# Minibinder Design Against the Ribosomal Protein bL25

The target is large ribosomal subunit protein bL25 from Microthrixaceae, possibly a single domain of it.

Target sequence: MSQQTETIPLTAQVRTETGSGAAIREREEGRIPGILYGLDKPPVPISVERSDLRQALATEHGENAMLTLTAGDETVPVIVKDMQRHPVRRNVTHLDLQRVSATQMITVVVPLYLVGTAKDVIAQGGMVERKLSNIKVKVRADSVPERIEADISGLSVGQSLQVKDLGLTSDIKVLTDGRKAVASAHLTRAAVVATNAAEGEGEAEDEAESEEDSD

Starting binder sequence: GLSKEEIKKLSPDEFADYLRENGLTPPNELDIFVKQSKMLARKYDVSLDDTMIALWKWRKENR

Co-folded model of the target and the binder:
Amino acid sequence: MSQQTETIPLTAQVRTETGSGAAIREREEGRIPGILYGLDKPPVPISVERSDLRQALATEHGENAMLTLTAGDETVPVIVKDMQRHPVRRNVTHLDLQRVSATQMITVVVPLYLVGTAKDVIAQGGMVERKLSNIKVKVRADSVPERIEADISGLSVGQSLQVKDLGLTSDIKVLTDGRKAVASAHLTRAAVVATNAAEGEGEAEDEAESEEDSD
Amino acid sequence: GLSKEEIKKLSPDEFADYLRENGLTPPNELDIFVKQSKMLARKYDVSLDDTMIALWKWRKENR
């Protein structure tokens, strides 16, 4: 009963040396250098064990999780504000942690997942094309959604699902332009050919290659 | 404007004046502070950590 919202603990060391050489040394020792900032307090250079960061981010909350950071004498809730990754190996090379209070509104980028099946689109031989993979929102630090689900089941060919159509609760203030398309539905080239053949069936009677159709 | 070496030598007050004279708004909130720190770190090829620490110290001294 002791906690209502579980946060994931993360322990960091406060660094006394900064700069490129110190950062390389931290990484060689299996740590990720970073900087802790926020709540109008001085930035503090830190490092975290790579394995501890991986565990903290492997939860269902992913990179949007709120963590309880212990760095030196300070214990504070934080979010991962940014991560820099090696361009080839993709491992994390630097970490930004932002101190937050639970009620503080923060700006984060939240991934979009398309959910549902657009039956009408599939029946016509169309497909749904993803146009956005994430959106920028402003939310309370303790209520960051790990993902936003965009339901495509109601799409028809020729329609788009826009950011404004996502039906997000008022707790999530969308910063991405609401008119941007999240996904759109269109016919494939093969379906266009089949549709054209079906429309010409009055002249070519059966045995055209309509797949089916009927009328 | 000033060279990179000259900018690094500015006092806190001089750096604030330089930013103002060059149309840079002093950061008043965290997101702006972080964005400017990243921009300056890239512009002068200095680590982000050192840049944030320095910019924070300049602001504290310039109050």
């Amino acid at each position: 009963m002791s906690q209502q919202t579980e946060t994931i603990p993360l322990t960091a060391q406060v660094r006394t040396e900064t700069g490129s050489g110190a950062a390389i040394r931290e990484r060689e020792e299996g740590r990720i250098p970073g900087i802790l900032y926020g709540l109008d307090k001085p930035p503090v250079p830190i490092s975290v064990e790579r394995s501890d960061l991986r565990q903290a981010l492997a939860t269902e909350h992913g990179e949007n999780a709120m963590l309880t950071l212990t760095a030196g004498d300070e214990t504070v809730p934080v979010i991962v504000k940014d991560m820099q990754r090696h361009p080839v190996r993709r491992n994390v090379t630097h970490l930004d942690l932002q101190r937050v209070s639970a009620t503080q509104m923060i700006t984060v980028v939240v991934p979009l997942y398309l959910v549902g099946t657009a039956k009408d689109v599939i029946a016509q031989g169309g497909m749904v094309e993803r146009k956005l993979s994430n959106i920028k929102v402003k939310v309370r630090a303790d209520s960051v959604p790990e993902r936003i689900e965009a339901d495509i089941s109601g799409l028809s060919v020729g329609q788009s699902l826009q950011v404004k159509d996502l039906g997000l609760t008022s707790d999530i203030k969308v910063l991405t332009d609401g008119r941007k398309a999240v996904a759109s539905a269109h016919l494939t080239r093969a379906a266009v050919v089949a549709t054209n053949a079906a429309e010409g069936e009055g002249e070519a009677e059966d045995e055209a290659e309509s797949e089916e159709d009927s009328d | 404007g000033l060279s990179k070496e000259e900018i690094k030598k500015l006092s806190p007050d001089e750096f604030a004046d330089y930013l103002r004279e060059n149309g840079l708004t002093p950061p008043n909130e965290l997101d702006i502070f972080v964005k400017q720190s990243k921009m300056l770190a890239r512009k002068y090829d200095v680590s982000l950590d050192d840049t944030m620490i320095a910019l924070w110290k300049w602001r504290k001294e310039n109050r």

Structures and binding outcomes alike in this review were computed by structure prediction; none was measured.

## Helices 3 and 4 Against the Target's Strands

The first round paired two mutations on binder helix 3, D to Y at position 31 and V to I at position 34. Computed against the working design, the pair came out negative for binding. D31 had formed a salt bridge with target K81, and V34 had packed on target Y37. The variant gave no reliable pose, so its new contacts are unknown. Tyrosine has no negative charge to offer K81, which may explain the loss, but the two mutations were not separated. Neither was kept.

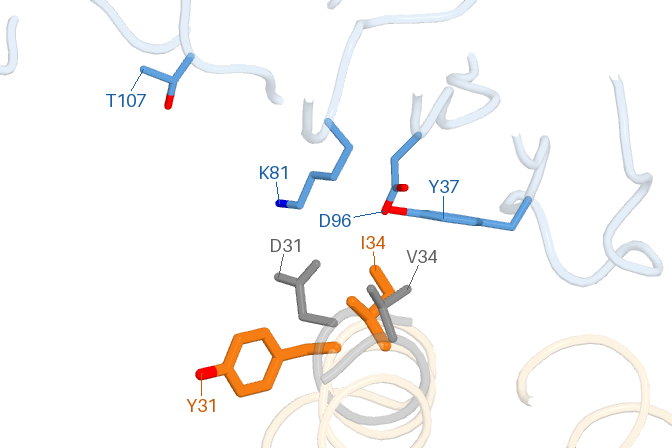
Close-up of D to Y at position 31 and V to I at position 34, with the old side chains gray, the new ones orange and target residues Y37, K81, D96 and T107 blue. The close-ups each come from a single predicted structure, whose polar contacts are dashed; the description keeps to bonds found in a majority of the models.

The second round combined L to N at position 30, on helix 3, with M to F at position 52, on helix 4. The prediction was that this pair would hurt binding badly. L30 had packed on target Y37, G38 and Q98, while M52 had covered I35, Y37 and P43. No trustworthy pose came back. Asparagine is polar and probably suited that largely hydrophobic contact poorly; what the phenylalanine contributed cannot be told from this pair. The working design stayed as it was.

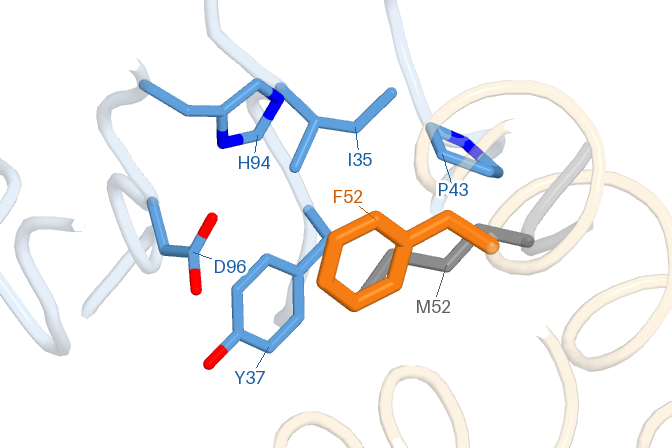
Close-up of M to F at position 52, with target residues I35, Y37, P43, H94 and D96.

Next came a single mutation on helix 4, I to A at position 53. Against the target, the alanine form was predicted to perform far worse than the working design. I53 had rested against target P45. The variant's placement was too uncertain to read, but alanine has a much smaller side chain and would be expected to cover less of the proline. Isoleucine was retained.

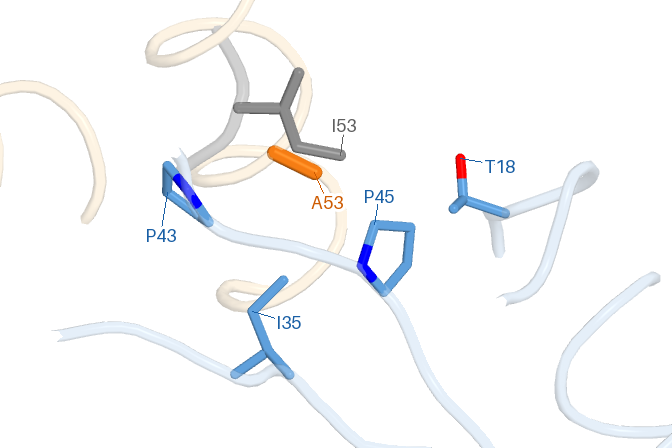
Close-up of I to A at position 53, the variant laid onto the earlier design's pose, with target residues T18, I35, P43 and P45.

The following round changed K to D at position 38, on helix 3, and D to H at position 50, on helix 4. Together they were computed as strongly disfavoring complex formation. K38 had bridged two target acids, D82 and D96, and D50 had hydrogen-bonded to target T18. The model could not settle on a pose for the variant. An aspartate at 38 would set like charges against each other, a likely source of trouble, though the histidine may have contributed too. Both mutations were dropped.

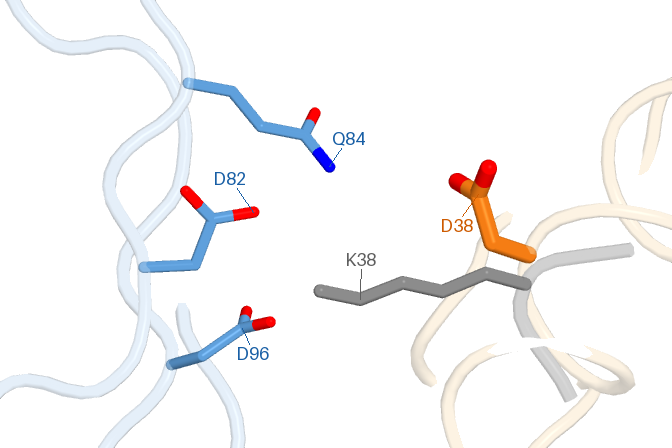
Close-up of K to D at position 38, with target residues D82, Q84 and D96.

## From the Loop at Position 47 Along Helix 4

This round joined S to M at position 47, in the loop before helix 4, with L to F at position 55, on the helix itself. Relative to the working design, the pair was predicted to be beneficial for binding the target. S47 had made only slight contact with target G19, whereas M47 packed on G19, S20 and A23. The longer, hydrophobic side chain probably gave the loop more surface to share with the target. Position 55 had no steady target contact before or after, so its part in the gain is unclear. Both mutations were carried forward.

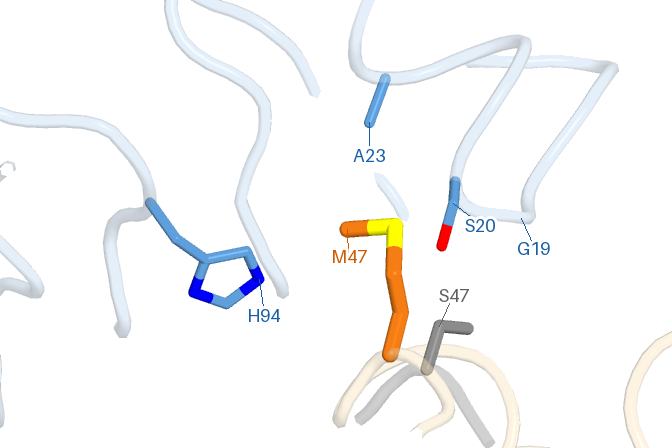
Close-up of S to M at position 47, with target residues G19, S20, A23 and H94.

A single mutation on helix 4 followed, M to R at position 52. It was predicted to impair binding to the target severely. The methionine had packed on target I35, Y37 and P43, and the arginine variant yielded no dependable pose. The likeliest reason is that a charged side chain was a poor replacement for a hydrophobic one on this patch. M52 remained.

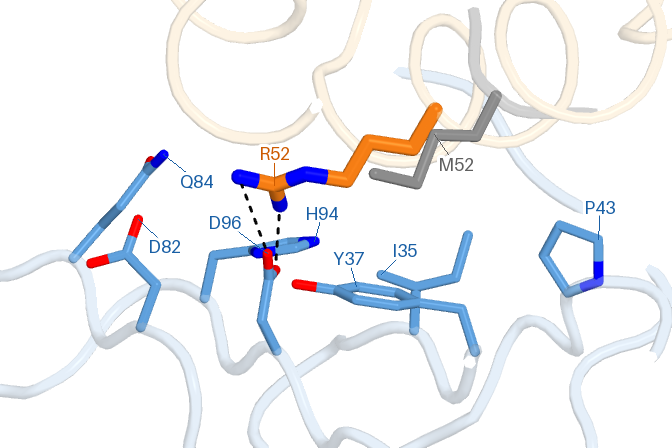
Close-up of M to R at position 52, with target residues I35, Y37, P43, D82, Q84, H94 and D96.

Further along helix 4, the next round tested W to L at position 58. Computed against the working design, it was positive for binding. Neither the tryptophan nor the leucine had a steady contact with the target, so the interface does not explain the gain. The mutation joined the working design.

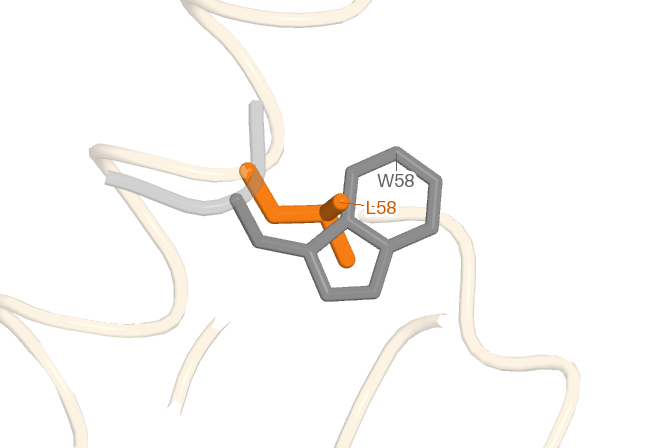
Close-up of W to L at position 58, where no target residue is close enough to be drawn.

The next round returned to two earlier positions, with D to L at position 31 on helix 3 and M to E at position 47 in the loop. The pair was predicted to hurt binding badly. At stake were the D31 salt bridge with target K81 and the M47 packing on G19, S20 and A23. No confident arrangement was found for the variant. Leucine, like the tyrosine tried earlier at 31, cannot pair with the lysine's charge, and glutamate puts a charge where a hydrophobic side chain had packed. Either change could have done the damage, and both were discarded.

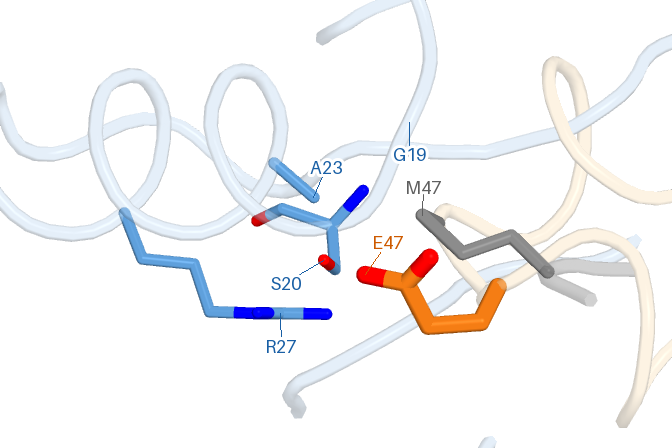
Close-up of M to E at position 47, the variant laid onto the earlier design's pose, with target residues G19, S20, A23 and R27.

## Around Target Y37, D40 and H94

Two mutations were then made at large hydrophobic contacts, L to F at position 30 on helix 3 and W to M at position 56 on helix 4. Against the target, this form was predicted to perform far worse than the working design. Here the new contacts could be read. F30 left Y37, G38 and Q98 and packed instead on target D40, K41, P42 and P43, with its backbone hydrogen-bonding to D40. That was the stretch W56 had covered, and M56 kept only P43. Elsewhere, K38 lost its salt bridge with D82, M47 its contact with S20, and I53 its packing on P45. The broad loss of contacts probably outweighed what F30 gained, but the two mutations cannot be judged apart. L30 and W56 stayed.

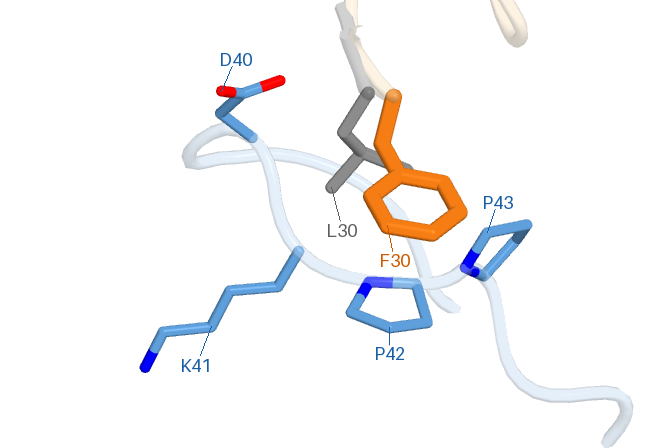
Close-up of L to F at position 30, the old binder laid onto the new pose, with target residues D40, K41, P42 and P43.

The next pair was K to R at position 38, on helix 3, and L to Q at position 48, at the start of helix 4. It was predicted to leave complex formation about unchanged. R38 kept the salt bridges with target D82 and D96, as expected when one positive side chain replaces another. Q48 hydrogen-bonded to Q84 and D96 and packed on H94, where L48 had made only passing contact. Meanwhile L30 lost its packing on G38, and M52 its packing on P43. Those losses may have offset the new polar contacts. The pair was not adopted.

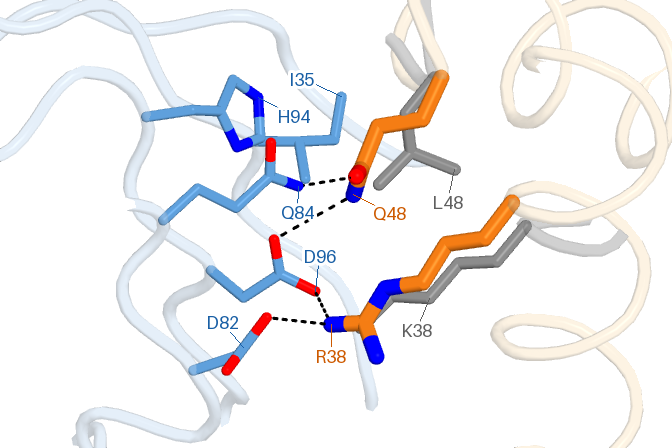
Close-up of K to R at position 38 and L to Q at position 48, with target residues I35, D82, Q84, H94 and D96.

On helix 2, F was changed to Y at position 15. Relative to the working design, this was predicted to be strongly detrimental to binding the target. Neither side chain made a steady target contact. The one recorded loss was distant, a salt bridge between binder R59 and target D40, and it seems too small to account for so large a drop. The cause remains open, and F15 was kept.

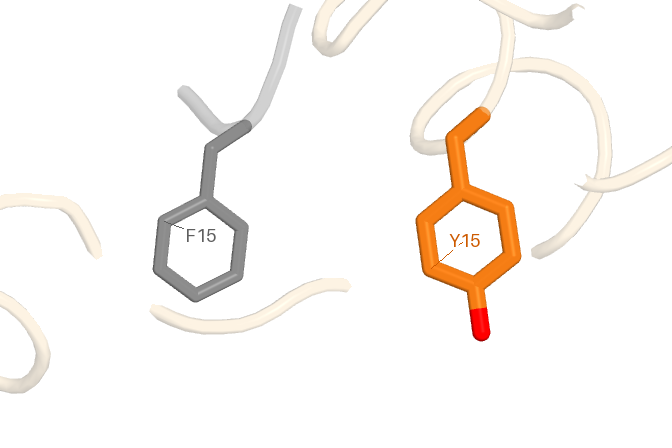
Close-up of F to Y at position 15, the old binder laid onto the new pose, where no target residue is close enough to be drawn.

Positions 30 and 52 were then changed together again, L to I on helix 3 and M to D on helix 4. The pair was predicted to impair binding to the target severely. In the working design L30 packed on target Y37, G38 and Q98, and M52 on Y37 and P43. The variant had no usable pose. An acid at 52 probably fitted this hydrophobic patch badly, much as the arginine had. The isoleucine's share is unknown, and neither mutation was kept.

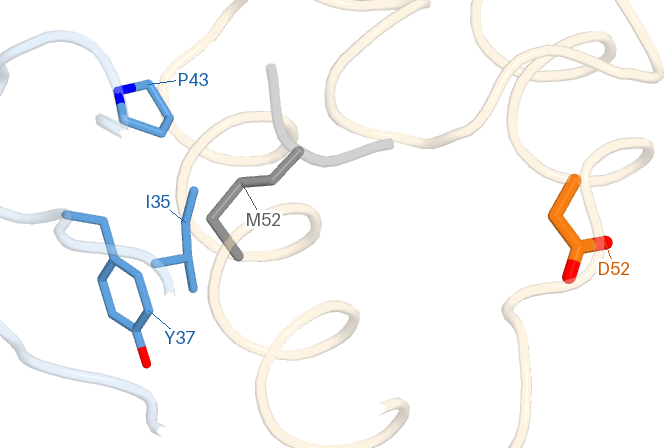
Close-up of M to D at position 52, the variant laid onto the earlier design's pose, with target residues I35, Y37 and P43.

The next round made one change on helix 4, D to S at position 49. Computed against the working design, it was negative for binding. D49 had held a salt bridge with target R15, a hydrogen bond to H94, and packing on I35 and H94. S49 kept the I35 contact and a hydrogen bond to R15, but lost H94. L30 also lost its packing on G38. Serine carries no charge, so its hold on the arginine was probably weaker. D49 was retained.

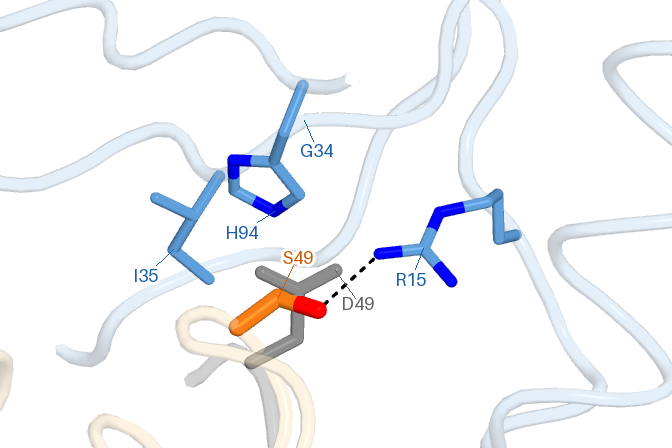
Close-up of D to S at position 49, with target residues R15, G34, I35 and H94.

## The C-terminal End and the Outward-Facing Positions

At the binder's final residue, R was changed to K at position 63. The prediction was that this would hardly matter for binding. R63 had no steady target contact at this stage, and K63 only brushed target D40. Both side chains are positive, which fits the small effect. The arginine stayed.

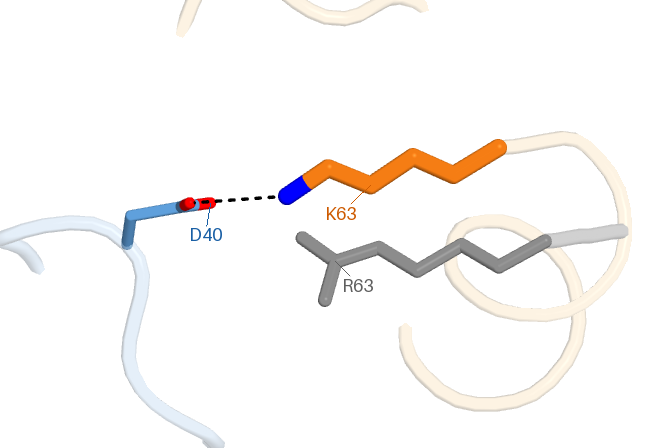
Close-up of R to K at position 63, with target residue D40.

Near the end of helix 4, E was changed to R at position 61. Against the target, the arginine form was predicted to perform better than the working design. Neither residue touched the target steadily, so direct contacts do not account for the improvement. The mutation was carried forward.

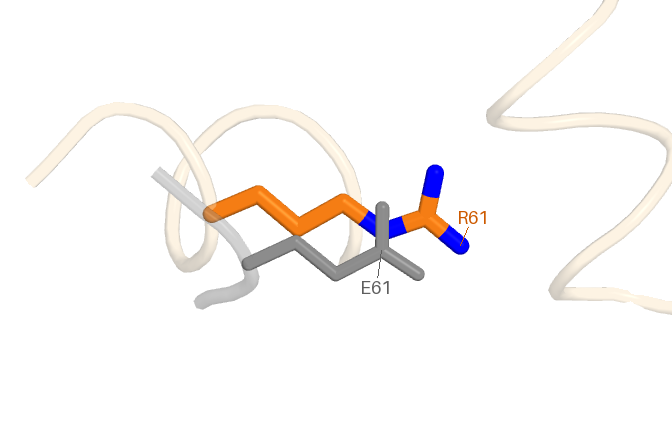
Close-up of E to R at position 61, where no target residue is close enough to be drawn.

The next round combined L to V at position 24, in a loop, with K to R at position 35, on helix 3. The pair was predicted to leave complex formation about as it was. None of the side chains, old or new, had a steady target contact, which is consistent with a small effect. The working design did not change.

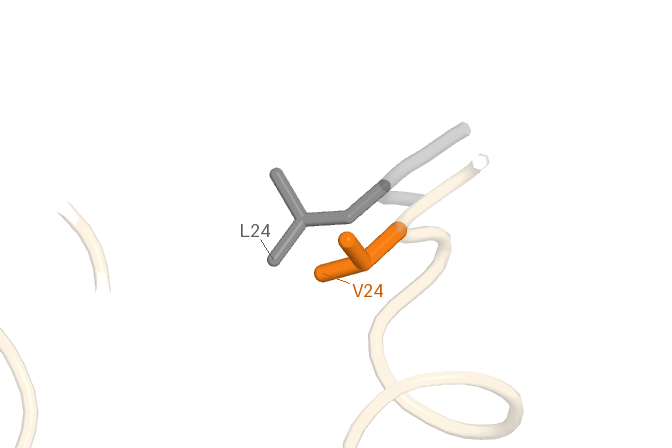
Close-up of L to V at position 24, where no target residue is close enough to be drawn.

K to R at position 35 was then tested alone. Relative to the working design, it was predicted to be roughly neutral for binding the target. The mutation preserved the positive charge and again made no steady contact. With the pair and the single mutation both near neutral, L to V at 24 probably mattered little as well. K35 stayed.

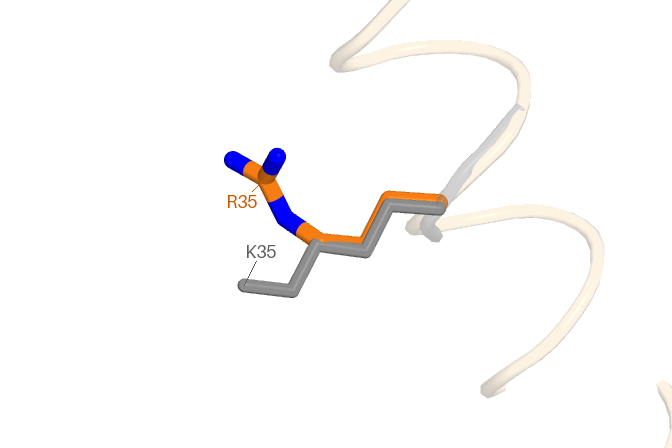
Close-up of K to R at position 35, where no target residue is close enough to be drawn.

On helix 1, K was changed to R at position 8. It was predicted to have almost no effect on binding to the target. The charge was unchanged, and neither side chain reached the target steadily. K8 was kept.

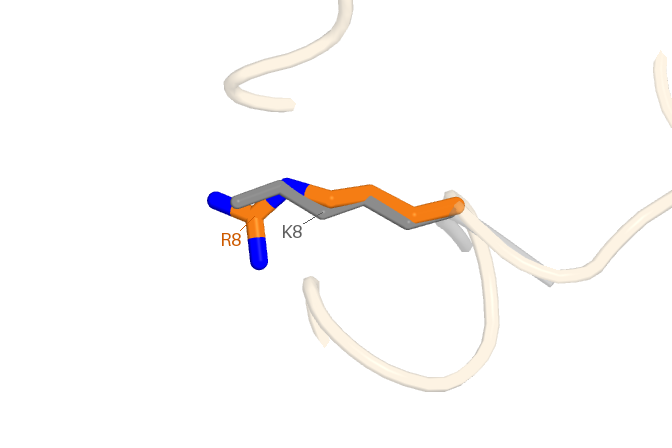
Close-up of K to R at position 8, where no target residue is close enough to be drawn.

## The Complete Interface

The best design overall was the working design after E to R at 61. It also carried S to M at 47, L to F at 55 and W to L at 58, and was predicted to bind far better than the start.

Final binder sequence: GLSKEEIKKLSPDEFADYLRENGLTPPNELDIFVKQSKMLARKYDVMLDDTMIAFWKLRKRNR

Its interface was modelled with confidence. Binder R59 and R63 both formed salt bridges with target D40, and D50 hydrogen-bonded to T18 and to the backbone of G19.

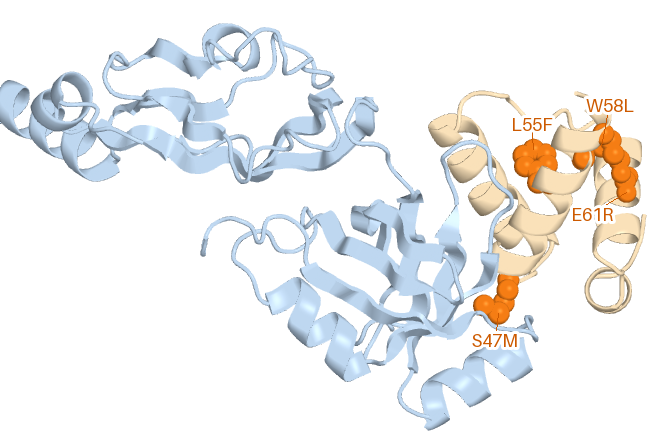
The whole final complex, with the target pale blue, the binder pale orange and the side chains that differ from the start shown as orange spheres.

## What This Target Wants from a Binder

The predictions favor a hydrophobic core from helices 3 and 4. Position 52 needs an uncharged, hydrophobic side chain against target I35, Y37 and P43: arginine alone was computed as far worse, and aspartate fared no better in a pair. Position 53 needs more bulk than alanine to cover P45. Leucine at 30 and tryptophan at 56 are the safer choices, though their replacements were tested only in pairs.

Around that core, charges should complement the target. An acid at 49 suits R15 and H94, and serine was a predicted step down. A positive residue at 38 suits D82 and D96; arginine kept both bridges, while aspartate appeared in a pair that failed badly in the predictions. An acid at 31 suits K81, although its two replacements also came with partners. In the loop, methionine at 47 offers useful packing on G19, S20 and A23, and glutamate there looks risky.

Avoid assuming that positions without target contacts are free to change. Tyrosine at 15 was predicted to be very costly, while leucine at 58 and arginine at 61 were predicted to help, all without a clear explanation from the contacts.